Variants of an antibody Fv against a regulator of ribonuclease activity B domain-containing protein

The target was a regulator of ribonuclease activity B domain-containing protein from Paracoccaceae.

Target sequence, possibly a single domain: MDLKQQKAETEQVFREIQSMESLPEKACINFQFVTDEPKADWDGFTEAAEAAGYTVEWYEADDEDDEDCLEITTGPVVLTFENLWAEEEKLTLMAAIYGFIADGWGFFEEE

Starting Fv, numbered sequentially along each chain: VH: QVQLVQSGAEVKKPGASVKVSCKASGYDFGDWKLHWVRQAPGQGLEWMGYIIPHFEVPKYNEKFKGKATMTSDTSASTAYMELSSLRSDDTAVYYCARELEPPSPLAYWGQGTTVTVSS VL: DIVMTQSPSTLSASVGDRVTITCKASQSISIYVAWYQQKPGKAPKLLISDASTLQSGVPSRFSGSGSGTEFTLTISSLQPDDFATYFCQQYKKTPTTFGQGTKLEIK

Predicted complex (target, then binder):
């Protein structure tokens, strides 16, 4: 995996959103992970992420062209690029150990 | 190139604890599962669990929860397994091992650490 | 837990013989079986992964086959260096489990 390129892409997207909207001071960040590896360890990755304090949800594909994915959500964090990337990098490295790759992110404000 | 070097043999009395070390070299220690496997005298192999050192996340075989504690020190490229409340049936050779490529079977093994528990 | 049952427990053979060791899983494990060789006082050595993939540096006289619940390790022409104990392992489900072993002895 190319973490430098991934970081640059995330920064570009984050700065674009920042320039178009008012960002919340704090947000929960959700990350999507997919796999095409038959030996990928879905249960192992879920357990590791939960032990690290994340919430994990499994989404089945809703049509034939989509892949099943794991969505991993942080607790509330101060929404900066540095904090977003810190979480993304950590989870990207963890995912690779279990046979998963990063497929995107978003955030939402908790009420 | 990948090497796993374990600590030396231990002789313990029942009720004691022991901590076995496994020093890794030749790969990125933090980013790979490091497994522990035991072999009692004249017996087969039994998987105890693994740890992922970068995240300090262990996964235990349920049989060994409460008996084994797996930890690591990434700065020393060393994994540890502590066995508590030793009994004579904990006498075994304990191996550390790394997967070939994740996820896959165990390709790289330490030389083993013999733990003998005798009264 | 998935039980891996090896047969035979002990096998006596002569140099040059073809030998076959069988491992049966208590439920289907697709192809997720490995085979190991272990000599006295030594750690196991991985021979075969994914039922049939020969590992680098392992002699071509070793081969593996099978899927589902029944798997075999074959040594086509036994050499003196092959007298050892052999184990299978499933890694389809956690906990990963090993067969009880097959001791291959000189006749």
């Amino acid at each position: 995996m190319d973490l430098k390129q991934q970081k640059a892409e995330t920064e570009q997207v984050f700065r674009e959103i920042q320039s178009m909207e008012s960002l919340p001071e704090k947000a929960c960040i959700n990350f999507q992970f997919v796999t095409d590896e038959p030996k990928a360890d879905w249960d192992g990755f879920t357990e590791a992420a939960e032990a690290a304090g994340y919430t994990v949800e499994w989404y089945e594909a809703d049509d034939e062209d989509d892949e099943d994915c794991l969505e991993i959500t942080t607790g509330p964090v101060v929404l900066t690029f540095e904090n977003l990337w810190a979480e993304e990098e950590k989870l990207t490295l963890m995912a690779a150990i279990y046979g998963f790759i990063a497929d995107g992110w978003g955030f939402f404000e908790e009420e | 190139q990948v090497q796993l070097v374990q600590s030396g043999a231990e002789v313990k009395k029942p009720g004691a604890s022991v901590k076995v070390s496994c020093k890794a070299s030749g790969y990125d220690f933090g980013d790979w599962k490091l497994h522990w496997v035991r072999q009692a005298p004249g017996q087969g192999l039994e998987w105890m669990g693994y740890i992922i050192p970068h995240f300090e996340v262990p996964k235990y075989n349920e049989k060994f929860k409460g008996k084994a504690t797996m930890t690591s020190d990434t700065s020393a490229s060393t994994a540890y397994m502590e066995l508590s409340s030793l009994r004579s049936d904990d006498t075994a050779v304990y191996y550390c091992a790394r997967e070939l490529e994740p996820p896959s079977p165990l390709a790289y093994w330490g030389q083993g650490t013999t733990v003998t528990v005798s009264s | 837990d998935i039980v891996m049952t090896q047969s035979p427990s002990t096998l006596s053979a002569s140099v040059g013989d073809r030998v076959t060791i069988t491992c049966k899983a208590s439920q289907s494990i697709s192809i997720y079986v490995a085979w190991y060789q272990q000599k006295p006082g030594k750690a196991p050595k991985l021979l075969i992964s994914d039922a049939s993939t020969l590992q680098s540096g392992v002699p071509s006289r070793f081969s593996g086959s099978g899927s589902g619940t029944e798997f075999t390790l074959t040594i086509s022409s036994l050499q003196p260096d092959d007298f050892a104990t052999y184990f299978c392992q499933q890694y389809k489900k956690t906990p990963t489990t090993f067969g009880q072993g097959t001791k291959l002895e000189i006749k």

All structures, and the effect of every swap, were computed predictions rather than measurements.

Round 1. Under heavy-chain Ile52→Lys and Phe55→Trp, both in CDR-H2, predicted affinity moved downward. One swap put a charge in place of a hydrophobic side chain, and the other enlarged an aromatic ring. Neither the start nor the variant could be placed reliably on the target, so contacts did not explain the loss.

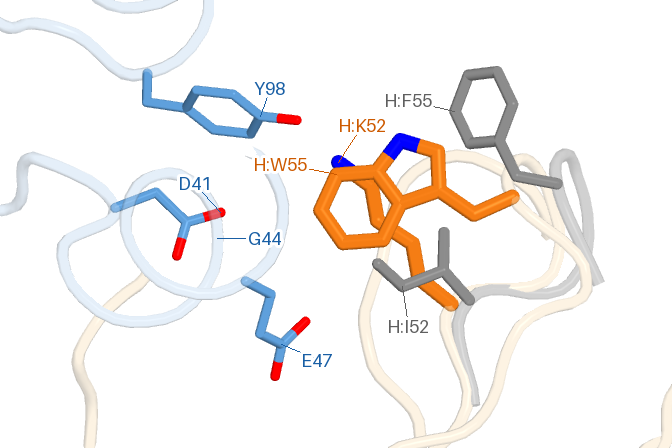
Heavy-chain Ile52→Lys and Phe55→Trp, with the old binder laid onto the new pose, old side chains gray, new ones orange, and target Asp41, Gly44, Glu47 and Tyr98 blue. In every panel, a dashed line is a polar contact in that particular model; the text goes by what most predictions agree on, which may be fewer bonds.

Round 2. Heavy-chain Ser104→Phe, in CDR-H3, was predicted to be neutral for binding. The new ring only grazed target Lys39, suggesting that little of its added surface was put to use. The start remained the running best.

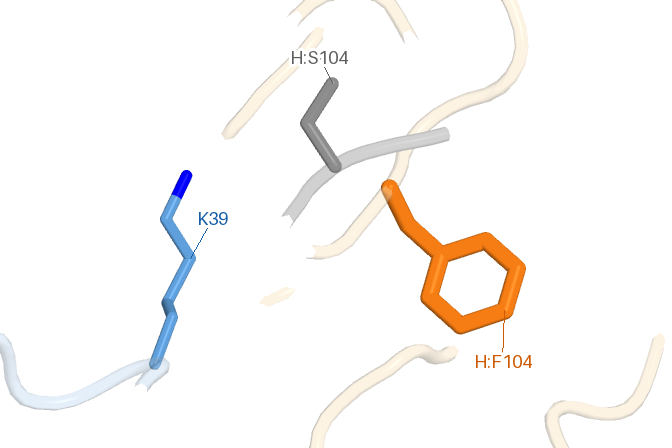
Heavy-chain Ser104→Phe beside target Lys39.

Round 3. The heavy-chain Phe55→Leu variant's predicted engagement with the target faded. Leucine kept the position hydrophobic but gave up the broad, flat ring. With the pose uncertain, this only hinted that size or shape mattered here.

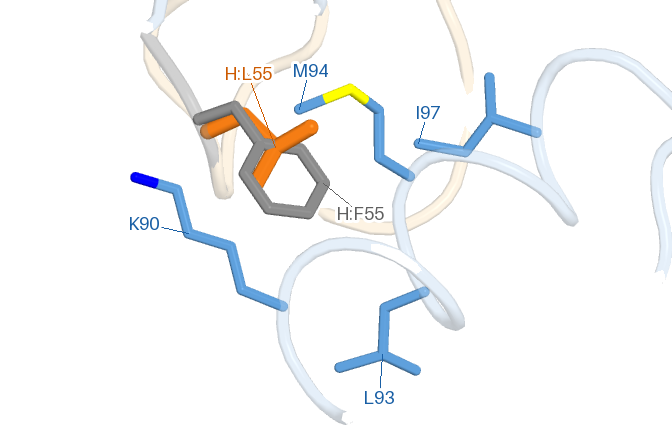
Heavy-chain Phe55→Leu with target Lys90, Leu93, Met94 and Ile97.

Round 4. Modelled binding, given heavy-chain Phe55→Gln and light-chain Asp50→Glu, dropped. A polar amide replaced the CDR-H2 ring while an acidic side chain in CDR-L2 grew longer. No dependable pose emerged, and the two effects could not be separated.

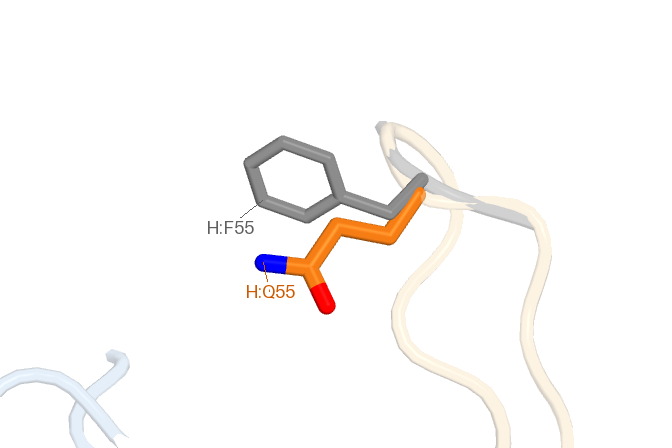
Heavy-chain Phe55→Gln, with the old binder laid onto the new pose and no target residue near enough to draw.

Round 5. The variant with heavy-chain Asp31→His and Phe55→Tyr showed essentially no change in computed affinity. His31, in CDR-H1, rested against target Leu93. Tyr55 lay against target Lys90 and Met94 and hydrogen-bonded to the backbone of that lysine. A ring close to phenylalanine seemed tolerated, although either swap could have masked the other's effect. Neither was kept.

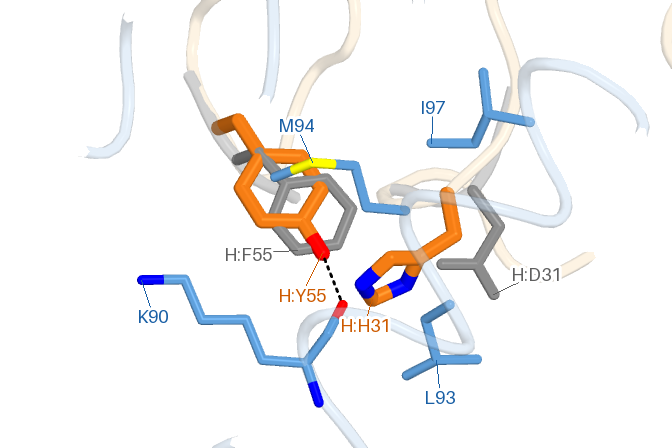
Heavy-chain Asp31→His and Phe55→Tyr with target Lys90, Leu93, Met94 and Ile97.

Round 6. Once heavy-chain Asp31→Ile and Tyr50→His were made, the predicted interaction was undermined. The pair removed a charge from CDR-H1 and shortened an aromatic side chain in CDR-H2. The placement was too uncertain to show which was responsible.

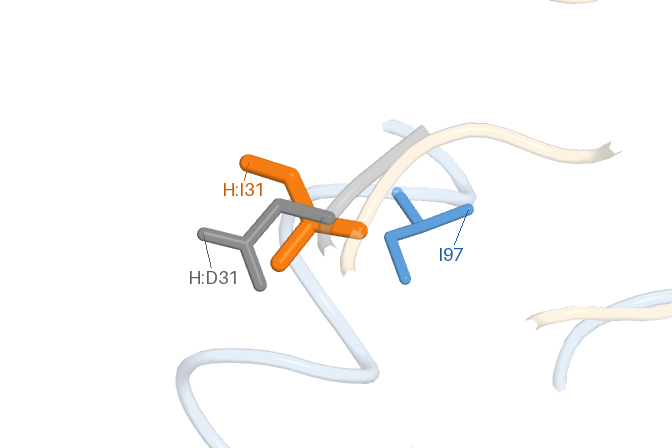
Heavy-chain Asp31→Ile near target Ile97.

Round 7. Under light-chain Tyr32→Glu, in CDR-L1, expected affinity moved downward. A flexible acid was apparently a poor substitute for the aromatic ring, but there were no trustworthy contacts to show why.

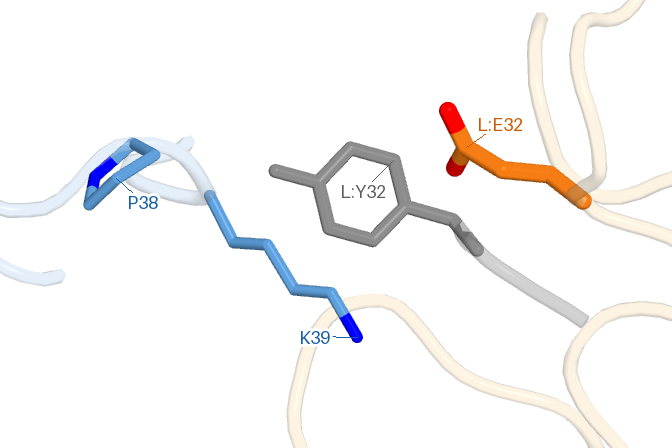
Light-chain Tyr32→Glu with target Pro38 and Lys39.

Round 8. Heavy-chain Phe55→Asp was predicted to be unfavorable for binding. Aspartate is short, charged and costly to bury, so the result fitted a need for a large nonpolar surface here. The pose remained unresolved.

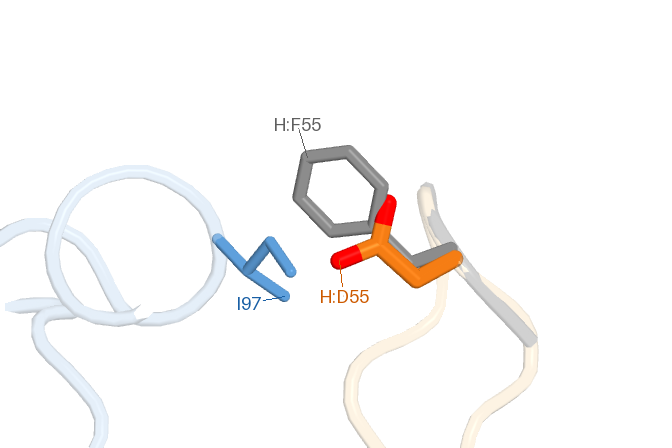
Heavy-chain Phe55→Asp near target Ile97, with the old binder laid onto the new pose.

Round 9. The light-chain Asp50→Glu variant's modelled engagement faded. The charge was unchanged, which pointed to the extra methylene group, though no reliable pose showed its effect. This swap may therefore have contributed to the loss in round 4.

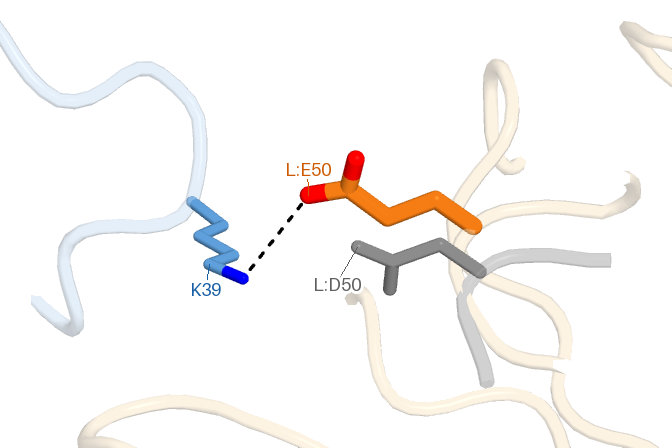
Light-chain Asp50→Glu beside target Lys39.

Round 10. Predicted binding, given heavy-chain Ile52→Leu and Phe55→Leu, dropped. Both positions stayed hydrophobic, and the binder again lacked a well-defined placement. Phe55→Leu had already lost ground alone, and shifting the branch point at position 52 did not rescue it.

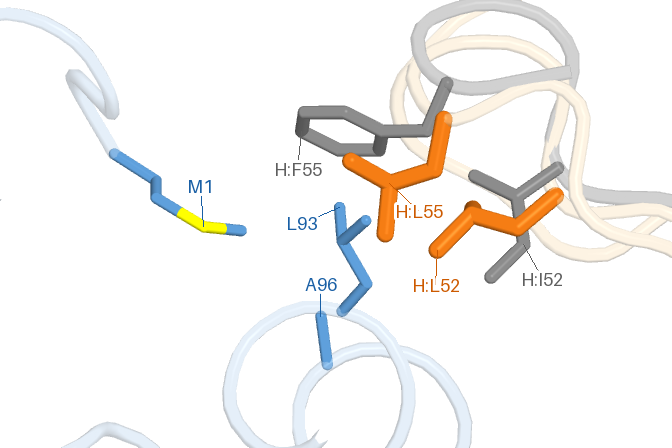
Heavy-chain Ile52→Leu and Phe55→Leu with target Met1, Leu93 and Ala96, the old binder laid onto the new pose.

Round 11. Variant heavy-chain His54→Glu showed about the same computed affinity as the running best. This CDR-H2 position tolerated an acid where its neighbor, position 55, had not. The pose was too doubtful to explain the difference, and the start was retained.

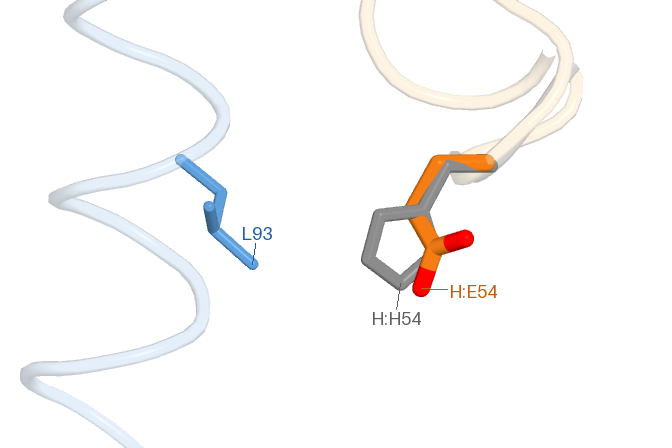
Heavy-chain His54→Glu near target Leu93.

Round 12. Once heavy-chain Phe55→Ile was made, the modelled interaction was undermined. No contacts could be assigned with confidence, but isoleucine fell short as leucine had, suggesting that hydrophobicity alone could not replace the ring.

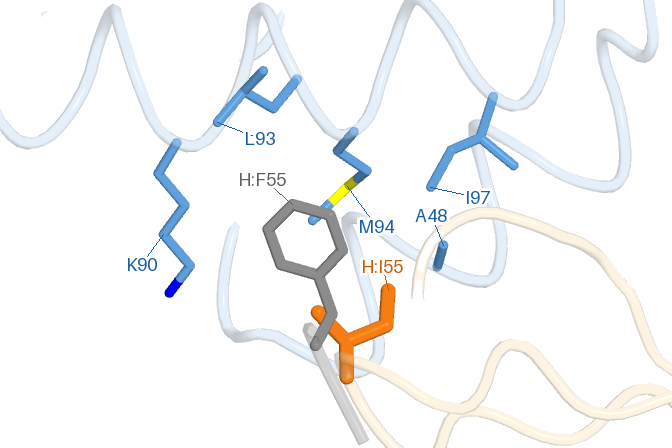
Heavy-chain Phe55→Ile with target Ala48, Lys90, Leu93, Met94 and Ile97.

Round 13. Under heavy-chain Pro103→Leu, in CDR-H3, predicted affinity moved sharply upward. Where the proline design had no settled placement, Leu103 packed against target Lys39 and Tyr98 and made a backbone hydrogen bond to that lysine. Proline restricts the backbone and lacks an amide hydrogen. Leucine may thus have let the loop adjust while supplying a nonpolar side chain that reached both a target loop and a target helix. This variant became the running best.

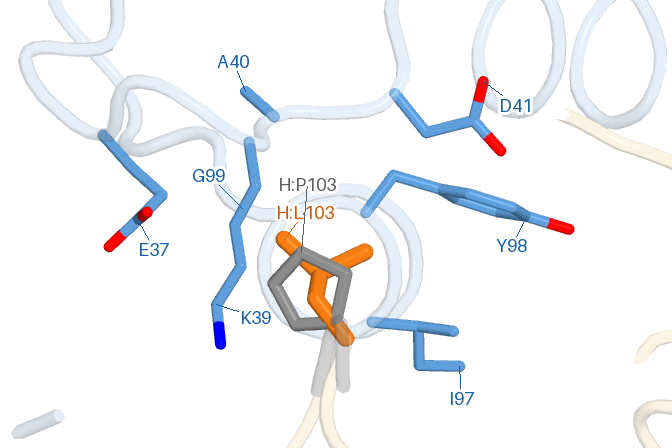
Heavy-chain Pro103→Leu with target Glu37, Lys39, Ala40, Asp41, Ile97, Tyr98 and Gly99.

Round 14. Heavy-chain Asp31→Leu was predicted to be favorable for binding. In the running best, the aspartate only brushed target Leu93 and Ile97, whereas the leucine settled against Leu93. Replacing a charge with hydrocarbon probably suited this nonpolar helix face. Histidine and isoleucine had brought no gain here, but each had come with a second swap and on the starting background. Leu31 was carried forward with Leu103.

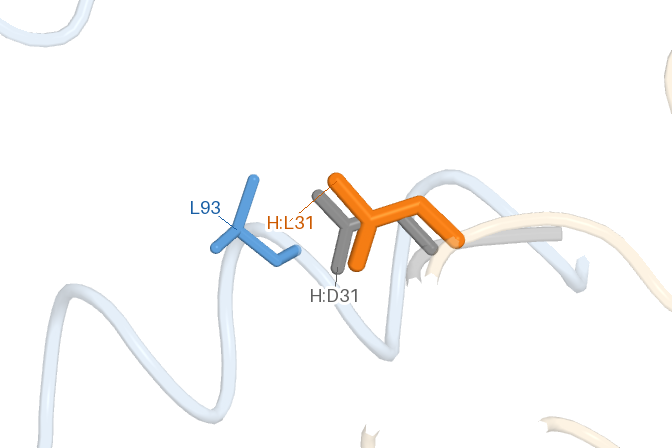
Heavy-chain Asp31→Leu beside target Leu93.

Round 15. The heavy-chain Tyr50→Asn variant's predicted engagement faded. Tyrosine had hydrogen-bonded to target Tyr98, while asparagine made no lasting contact. Asparagine can form hydrogen bonds too, but it was probably too short to reach. The same might have applied to histidine in round 6. Tyr50 stayed.

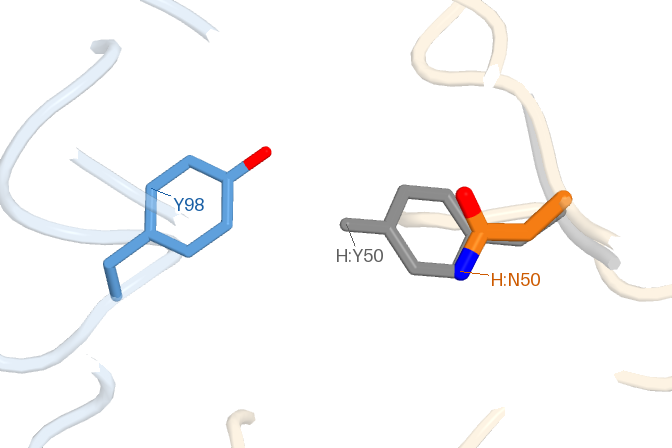
Heavy-chain Tyr50→Asn with target Tyr98.

Round 16. Computed binding, given heavy-chain Phe55→Leu and light-chain Tyr32→Trp, dropped steeply. Phe55 had spread across target Lys90, Leu93, Met94 and Ile97, but leucine reached only Met94. Nearby heavy-chain Val57 also lost its contact with target Ala48. Light-chain Trp32 kept the tyrosine's contact with target Lys39 and added Pro38. The lost packing, together with round 3, implicated the leucine, although a cost from tryptophan could not be excluded. Both swaps were discarded.

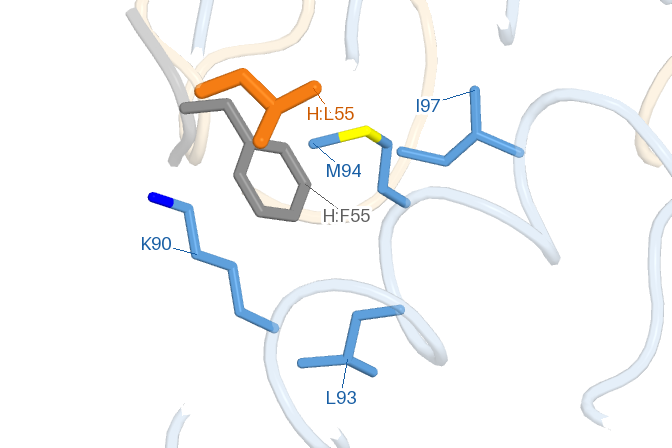
Heavy-chain Phe55→Leu alongside target Lys90, Leu93, Met94 and Ile97.

Round 17. Variant heavy-chain Leu106→Phe showed no appreciable change in predicted affinity. Neither side chain at this CDR-H3 position touched the target consistently, so the ring presumably had nothing to add to the interface. The running best was unchanged.

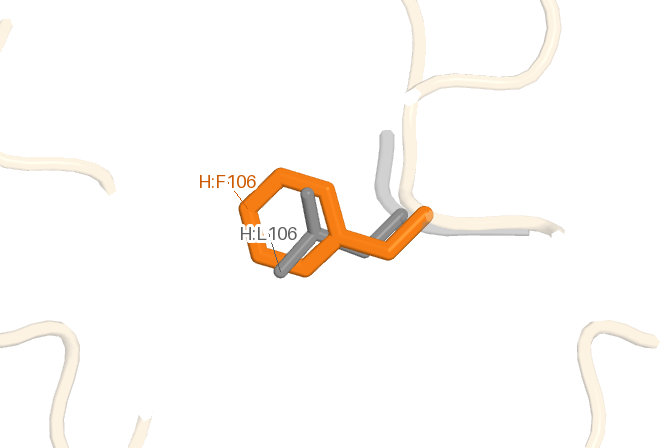
Heavy-chain Leu106→Phe, with no target residue near enough to draw.

Round 18. Once heavy-chain Pro58→Val and light-chain Lys92→Ile were made, the predicted interaction was strengthened. Heavy-chain position 58, in CDR-H2, had no persistent target contact before or after. In CDR-L3, Lys92 had none either, but Ile92 packed against target Lys39, and light-chain Tyr91 now did too. Isoleucine may have removed a like charge near the target lysine while covering its hydrocarbon stem. An indirect benefit from replacing the proline was also possible, so neither swap could take the credit alone. Both were kept.

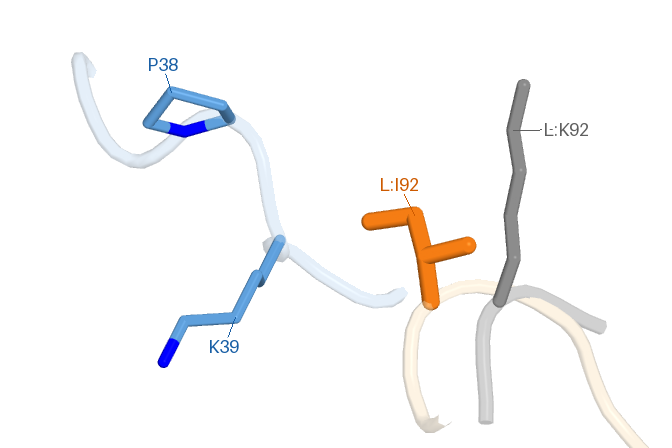
Light-chain Lys92→Ile with target Pro38 and Lys39.

The best design overall carried heavy-chain Asp31→Leu, Pro58→Val and Pro103→Leu, together with light-chain Lys92→Ile. It was predicted to bind far better than the start, and its interface was modelled with confidence.

Final Fv: VH: QVQLVQSGAEVKKPGASVKVSCKASGYDFGLWKLHWVRQAPGQGLEWMGYIIPHFEVVKYNEKFKGKATMTSDTSASTAYMELSSLRSDDTAVYYCARELEPLSPLAYWGQGTTVTVSS VL: DIVMTQSPSTLSASVGDRVTITCKASQSISIYVAWYQQKPGKAPKLLISDASTLQSGVPSRFSGSGSGTEFTLTISSLQPDDFATYFCQQYIKTPTTFGQGTKLEIK

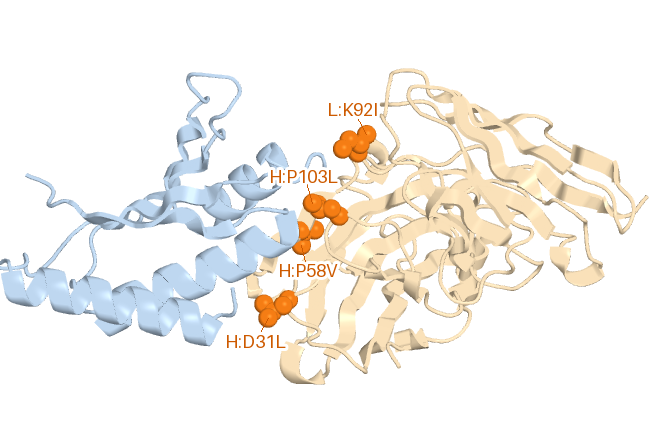
The whole final complex, with the target pale blue, the binder pale orange and the side chains that differ from the start as orange spheres.

The predictions favored a binder that covered the target helix from Lys90 to Tyr98 with mostly nonpolar surface. Heavy-chain Phe55 supplied a broad ring across it, and heavy-chain Leu31 met target Leu93. Heavy-chain Lys33 and Ile52 lay against target Ile97 and Tyr98, with heavy-chain Pro102 also on Ile97. Heavy-chain Tyr50 provided the reach for a hydrogen bond to target Tyr98. Nearby, heavy-chain Val57 touched target Ala48 and heavy-chain Lys59 formed a salt bridge with target Glu47, although neither position was varied.

They also favored surrounding target loop residue Lys39 with aliphatic and aromatic side chains: light-chain Tyr32, Tyr91 and Ile92, and heavy-chain Leu103, which added a backbone hydrogen bond and gave the largest predicted gain. In the heavy chain, the predictions argued against proline at 103, aspartate at 31, a short side chain at 50, and aliphatic or acidic replacements for the ring at 55. In the light chain, they argued against glutamate at 32 or 50. Extra aromatic bulk that scarcely reached the target brought no predicted benefit.